# Shaping a minibinder against HybE

A phenylalanine sits in a surface loop of HybE, a [NiFe]-hydrogenase assembly chaperone from Betaproteobacteria. Other aromatic rings and several charged side chains share the site, which our 69-residue helical minibinder is modelled to cover. Every structure and outcome here is computed, and none is measured.

The target: MSQRLRKAALAPPPIHPAVPRLDDPTEFLAAHYEHIWQTRMRDLSFVNAELAVDVIGFTRHQGDWLGVVVTPWFINLFLVAGGGDLWGDIPAGERRYINLPCGALQFIADNDPDIGPYQYCPLIAPVSSVPDMATARQTALDAMAAVMTPLPPPPEVESVQPPTPKPAERDVSRRGFLRALSGRR

The starting binder: SMEEKIERARELAKILPSETKLTFAMDFLRRNFEGSEEYAEALEEQAENMSAEQIFEVFEEMVEDLQRR

Structure prediction before any mutation:
Amino acid sequence: MSQRLRKAALAPPPIHPAVPRLDDPTEFLAAHYEHIWQTRMRDLSFVNAELAVDVIGFTRHQGDWLGVVVTPWFINLFLVAGGGDLWGDIPAGERRYINLPCGALQFIADNDPDIGPYQYCPLIAPVSSVPDMATARQTALDAMAAVMTPLPPPPEVESVQPPTPKPAERDVSRRGFLRALSGRR
Amino acid sequence: SMEEKIERARELAKILPSETKLTFAMDFLRRNFEGSEEYAEALEEQAENMSAEQIFEVFEEMVEDLQRR
Repeated sequence: MSQRLRKAALAPPPIHPAVPRLDDPTEFLAAHYEHIWQTRMRDLSFVNAELAVDVIGFTRHQGDWLGVVVTPWFINLFLVAGGGDLWGDIPAGERRYINLPCGALQFIADNDPDIGPYQYCPLIAPVSSVPDMATARQTALDAMAAVMTPLPPPPEVESVQPPTPKPAERDVSRRGFLRALSGRR
Repeated sequence: SMEEKIERARELAKILPSETKLTFAMDFLRRNFEGSEEYAEALEEQAENMSAEQIFEVFEEMVEDLQRR
């Protein structure tokens, strides 16, 4: 009620703000996608019927949840809000780069009517190329390990810009600074 | 009926990631309409620059166009 008196604060954003999850989302996500698999997806021609639903490797990173969701129709890295600094509310369908230990990865924002907003990075396309769940699970584990492992600097030949020594947090700030300068136009 | 199939497609659009929406839309066109391959390829080519909502808007327009043929 009081927010109706603040017209500027009432501007309707195209964004659905996330409600942070304090607990590991693994069981919630697994139940959600298992329900969809059993009730809606089993007769579609593009699914990979050699796969099942599994949710793998969810952990907190910078206060938010990262993990992999495996289904017969996608294998994606998921970011779920946990109240930390990695998550940022953006409109569904928009893309953004997120700085992870391995480097910047592009995530796509989406919104589900039951689980709410999430952001994802596809790991395998097409899913039909994955022969079984053992391979899918290993891919998910390998992806989490790779994402959480800092990449070594490129060879001297490929240095596009001189790396400031271990400046990952500063690199994000510098890119934001440069974007702000260009956005002034 | 085609109307029932389209309504199911809208239900799935609410729960599918954007990449899965594209795969579903292309499969729907190929399975339900003769001569639709050019439509499916055009949708795929443009999808990198489209939101999930835009993908399904274009898909629905393609279905309407194909139904008139």

Each variant makes one or two swaps in the binder and is compared with the parent sequence, the best design so far.

## L16F

The binder's L16, in the loop after helix 1, rests against the target's M41. Does L16F leave binding unchanged?

No, predicted binding goes down, and the variant cannot be placed reliably on the target. A rigid ring may fit poorly where the branched leucine sits.

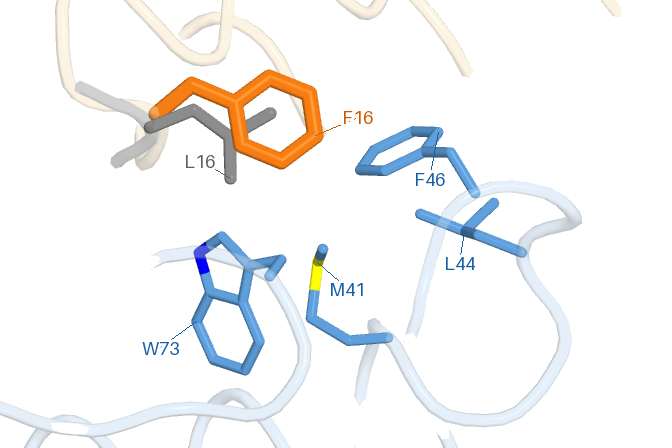
L16F near the target's M41, L44, F46 and W73, with the old side chain gray, the new one orange and target residues blue. Here and below, any dashes link polar atoms that lie close in one sampled model; the text goes by what most predictions agree on, which may be fewer bonds.

## A52G

The binder's A52, in helix 4, has no lasting contact with HybE. What does A52G do to affinity?

It raises predicted affinity, and A52G joins the parent sequence. Glycine makes no stable contact either, but the binder gains hydrogen bonds from S18 to the target's D110 and from Q54 to the target's A11 backbone. The effect looks indirect, perhaps a freer backbone letting the helices settle.

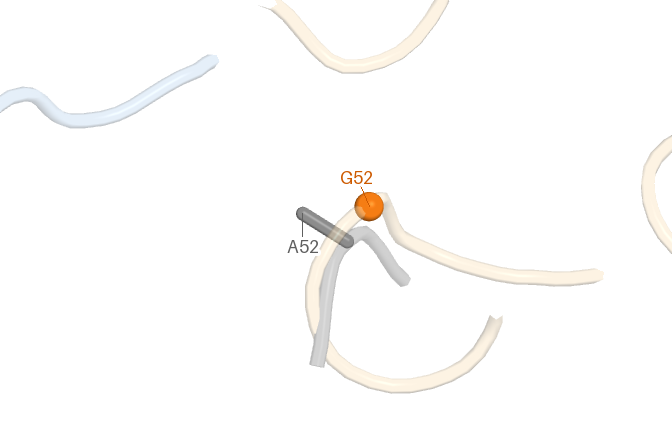
A52G, with the old binder laid onto the new pose and no target residue near enough to draw.

## P17Y/T20M

The binder's loop residue P17 lies against the target's F74 and Y120, while T20 in helix 2 meets the target's F46 and W73. How does P17Y/T20M affect binding?

Predicted binding suffers badly, and no dependable pose emerges. Both replacements are larger and may crowd the aromatic patch, and losing proline could loosen the loop. Either swap could be responsible.

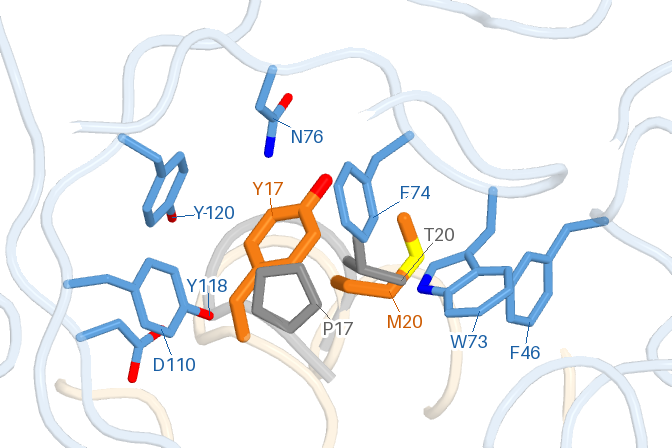
P17Y/T20M among target residues including F46, W73, F74 and Y120.

## K21M/N49G

The binder's K21, in helix 2, only grazes the target's D110, and its loop residue N49 has no regular partner. How does K21M/N49G compare with the parent sequence?

It is predicted to do far better, and both swaps are carried forward. M21 makes no lasting contact, while G49 brushes the target's A92, G93 and E94.

Elsewhere, the binder's E19 trades contact with the target's P122 for a salt bridge to R95. The binder's S18 switches a hydrogen bond from the target's D110 to Y120, and its R8 reaches the target's L44. The binder may be seating itself better, though neither swap can take the credit alone.

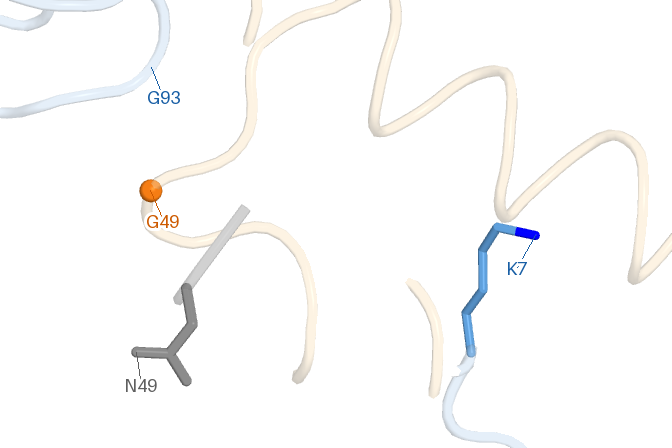
N49G with the target's K7 and G93.

## L16K/Q54P

The binder's L16 now touches the target's M41 and W73. Its Q54, in helix 4, lies against the target's L10 and P13 and hydrogen-bonds to the A11 backbone. Could L16K/Q54P cost the binder some grip?

Yes, the predicted grip loosens sharply. The pose shifts, K16 forms a salt bridge with the target's D110, and S18 loses its hydrogen bonds to the target's Y120. P54 keeps only the L10 contact. A charge probably suits the hydrophobic spot poorly, but proline may also disturb the helix.

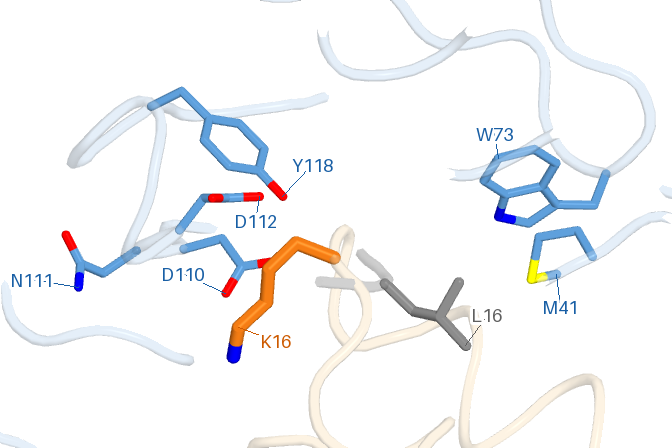
L16K with target residues including M41, W73 and D110.

## E19Q

The binder's E19, in helix 2, forms salt bridges with the target's R95 and R174, leans on I108 and Y120, and makes a backbone hydrogen bond to Y120. Does E19Q leave binding unchanged?

Yes, predicted binding is about the same, and the parent sequence stays. Q19 loses both salt bridges but keeps the packing and backbone bond, suggesting that the charge adds little.

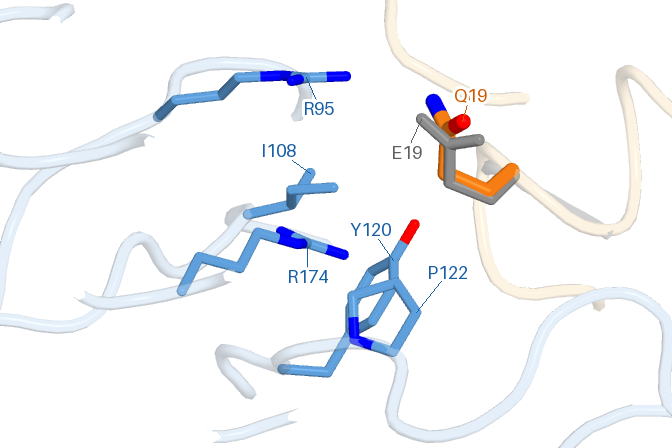
E19Q with the target's R95, I108, Y120, P122 and R174.

## E45D

The binder's E45, in helix 3, has no consistent target contact. What does E45D do to affinity?

Nothing meaningful: predicted affinity holds steady, and the swap is not kept. Aspartate carries the same charge on a shorter side chain and also finds no partner.

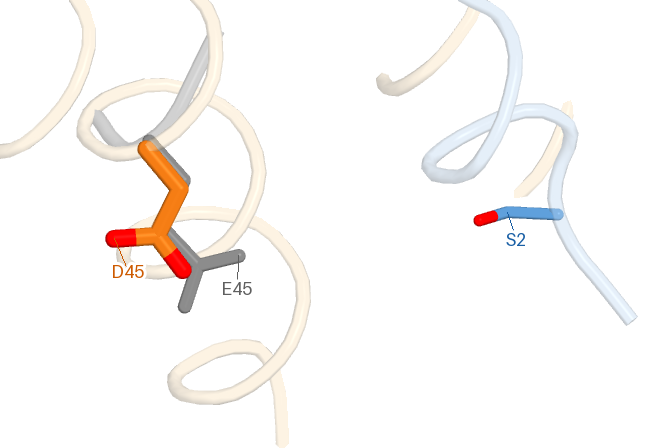
E45D with the target's S2.

## Y39F/M62V

The binder's Y39, in helix 3, rests on the target's L5, which M62 in helix 4 just skims. What is the effect of Y39F/M62V on binding?

It is neutral in the prediction, so the parent sequence stands. F39 meets the target's Q3 and V62 settles against L5, while the binder's E38 loses its salt bridge to the target's R4. This end of HybE seems to accept more than one arrangement.

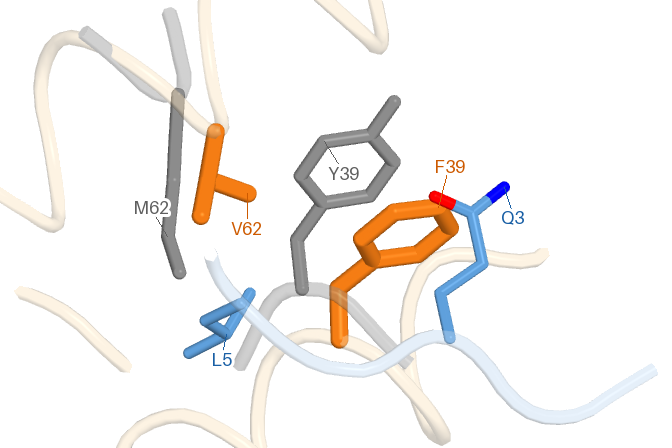
Y39F/M62V with the target's Q3 and L5.

## L12D

The binder's L12, in helix 1, lightly touches the target's R40, M41 and L44. How does L12D measure up to the parent sequence?

It is predicted to do far worse. D12 gains a salt bridge with the target's R40, while the binder's R31 loses its hydrogen bond to the target's S45. Placing a carboxylate beside methionine and leucine may cost more in lost hydration than the ion pair repays.

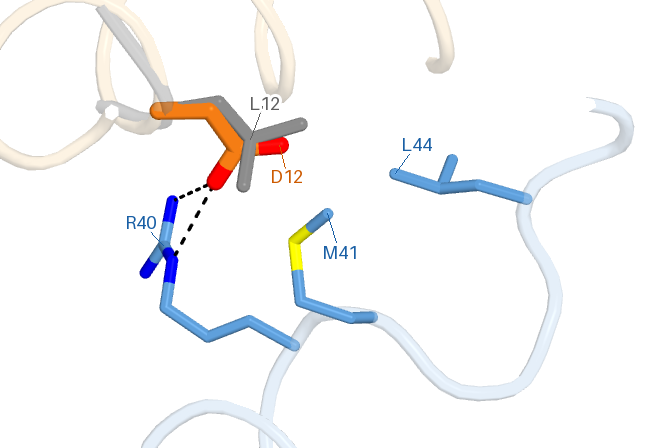
L12D with the target's R40, M41 and L44.

## R8Y/K14Y

In helix 1, the binder's R8 hydrogen-bonds to the target's R40 backbone, pairs with D43 and touches L44. The binder's K14 grazes the target's N111, D112 and P113. Could R8Y/K14Y weaken the grip?

Yes, the predicted grip weakens greatly, and the binder's placement becomes uncertain. Rings may fit poorly where flexible side chains meet these largely polar edges, but the two effects cannot be separated.

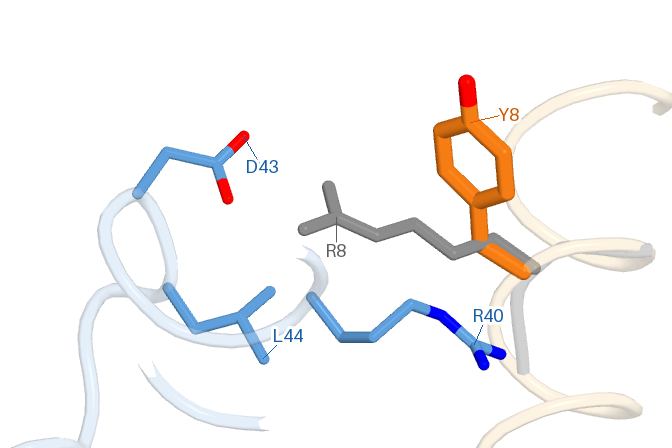
R8Y, laid onto the earlier design's pose, with the target's R40, D43 and L44.

## F24N

The binder's F24, in helix 2, sits against the target's F46. Does F24N leave binding unchanged?

No, predicted binding falls steeply, with no trustworthy pose. A small polar amide probably cannot replace the broad hydrophobic contact between two rings, and it may weaken the binder's own packing too.

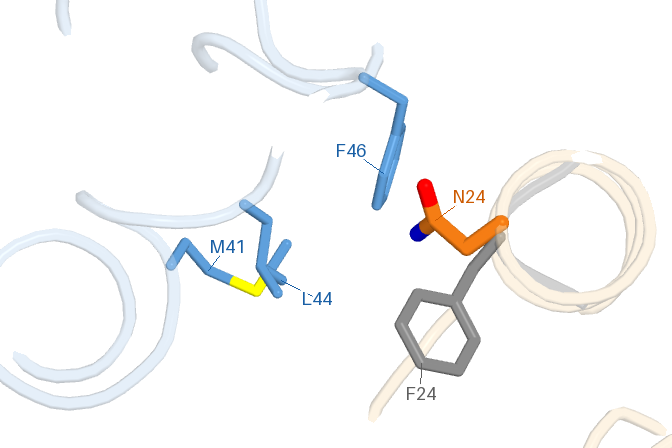
F24N, laid onto the earlier design's pose, with the target's M41, L44 and F46.

## D27S

Further along helix 2, the binder's D27 hydrogen-bonds to the target's S45. What does D27S do to affinity?

Predicted affinity hardly moves, and the parent sequence is retained. S27 makes no stable contact, so the bond appears dispensable, perhaps because water can stand in for it.

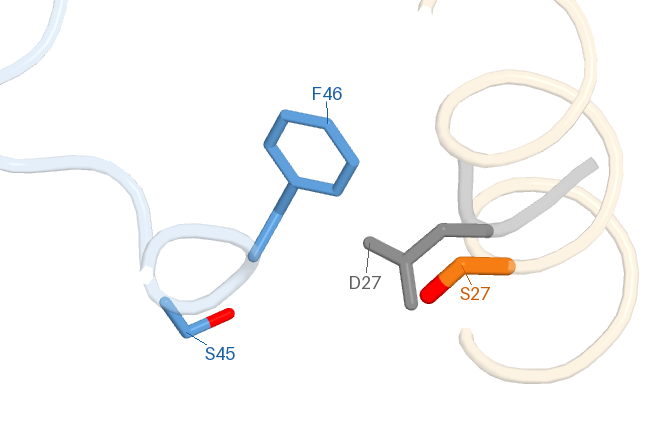
D27S with the target's S45 and F46.

## L16M/S18F

The binder's L16 contacts the target's M41 and W73. Its S18, at the start of helix 2, makes backbone hydrogen bonds to the target's D110 and Y120, plus another bond to Y120. How does L16M/S18F affect binding?

Predicted binding suffers heavily. M16 keeps M41 but exchanges W73 for the target's F46, and F18 retains only the backbone bond to Y120. The binder's E19 also loses the target's R95 and I108. A ring at 18 may crowd this polar junction, though methionine could share the blame.

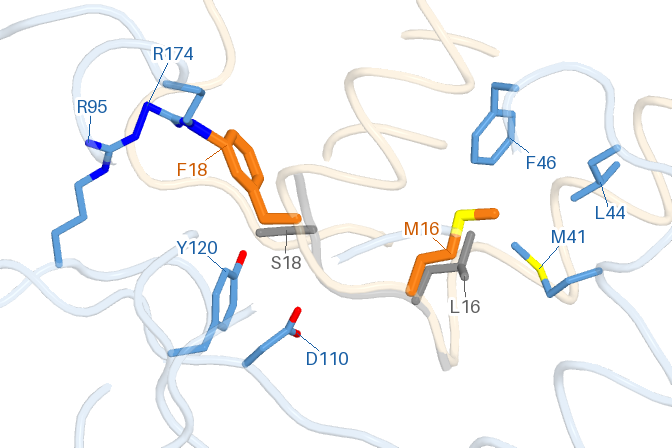
L16M/S18F with target residues including M41, F46, D110 and Y120.

## R8E/E61R

The binder's R8 engages the target's R40, D43 and L44, while E61 in helix 4 forms a salt bridge with the target's K7. How does R8E/E61R fare against the parent sequence?

It probably matches it in predicted binding, and is not adopted. Both salt bridges disappear: E8 only skims the target's R40, and R61 the target's L5 and L10. New packing from the binder's L12 and M50 may compensate. Evidently the model does not require arginine at 8.

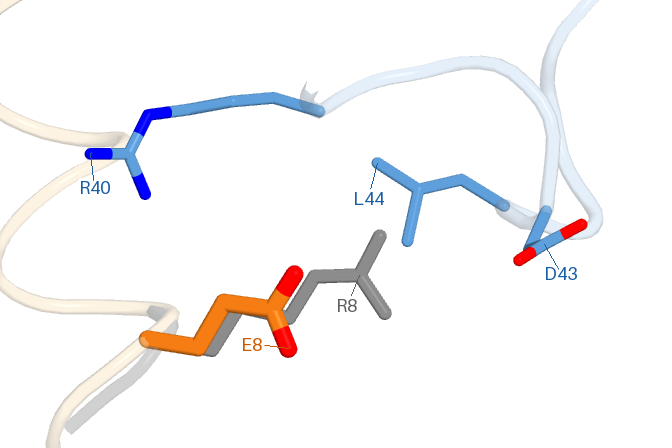
R8E with the target's R40, D43 and L44.

## E19L/F24Y

The binder's E19 contacts the target's R95, R174, I108 and Y120, and its F24 meets the target's F46. Could E19L/F24Y cost some grip?

No, the predicted grip stays much as before, and the parent sequence remains. L19 drops the salt bridges but keeps I108 and the backbone bond to Y120. Y24 holds on to F46 and adds the target's L44. Alongside F24N, this suggests that the ring is what counts at 24.

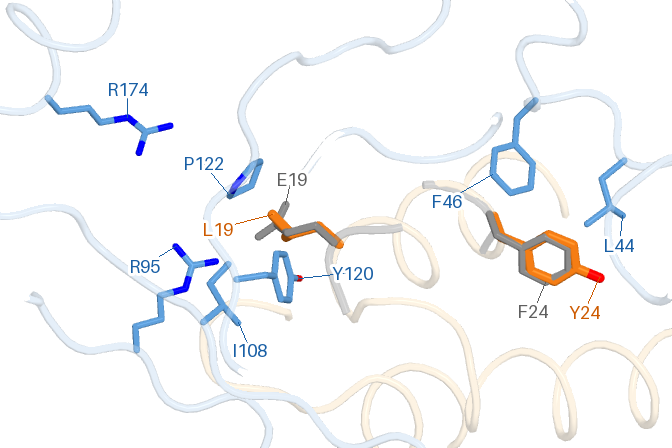
E19L/F24Y with target residues including L44, F46, I108 and Y120.

## L16N/Q54I

The binder's L16 lies against the target's M41 and W73, and its Q54 against the target's L10, A11 and P13. Does L16N/Q54I leave binding unchanged?

No, predicted binding drops a long way. N16 hydrogen-bonds to W73 but loses M41, while I54 touches the target's A8 in place of glutamine's partners. The new bond probably fails to repay lost packing, although either swap could drive the decline.

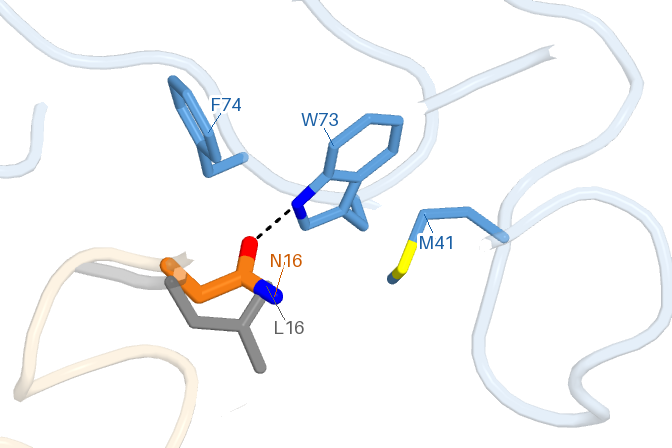
L16N with the target's M41, W73 and F74.

## What HybE wants from a binder

The best design carries K21M/N49G/A52G and is predicted to bind far better than the start, with a confidently modelled interface.

Its sequence: SMEEKIERARELAKILPSETMLTFAMDFLRRNFEGSEEYAEALEEQAEGMSGEQIFEVFEEMVEDLQRR

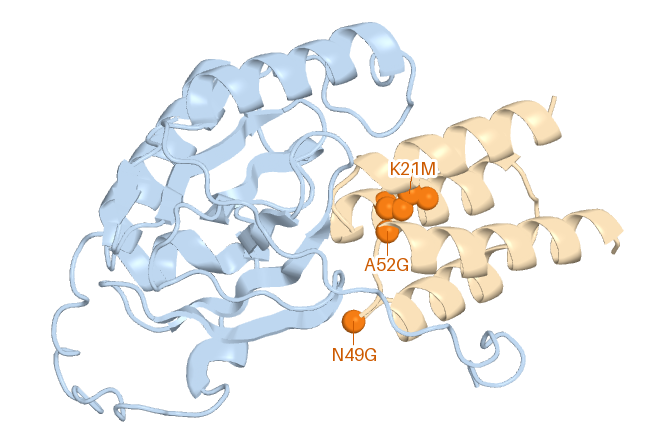
The final complex, with the target pale blue, the binder pale orange and side chains that differ from the start as orange spheres.

The predictions favor an aromatic ring at binder position 24 against the target's F46, and leucine at 16 against the target's M41 and W73. Every variant replacing L16 fares worse, though only L16F tests it alone. Paired swaps also argue, less firmly, for keeping the compact P17, S18 and T20 by the target's aromatic patch, and Q54 by its A11 backbone.

Away from that center, the models prefer glycine at binder position 52, and methionine at 21 together with glycine at 49, apparently through indirect effects. The charges at binder positions 8, 19, 27 and 61 look negotiable.

The predictions discourage aspartate at binder position 12, a small polar residue at 24, extra bulk across 16 to 18 and 20, and paired tyrosines at 8 and 14. On this surface, they favor preserving close hydrophobic packing over trading it for a new salt bridge.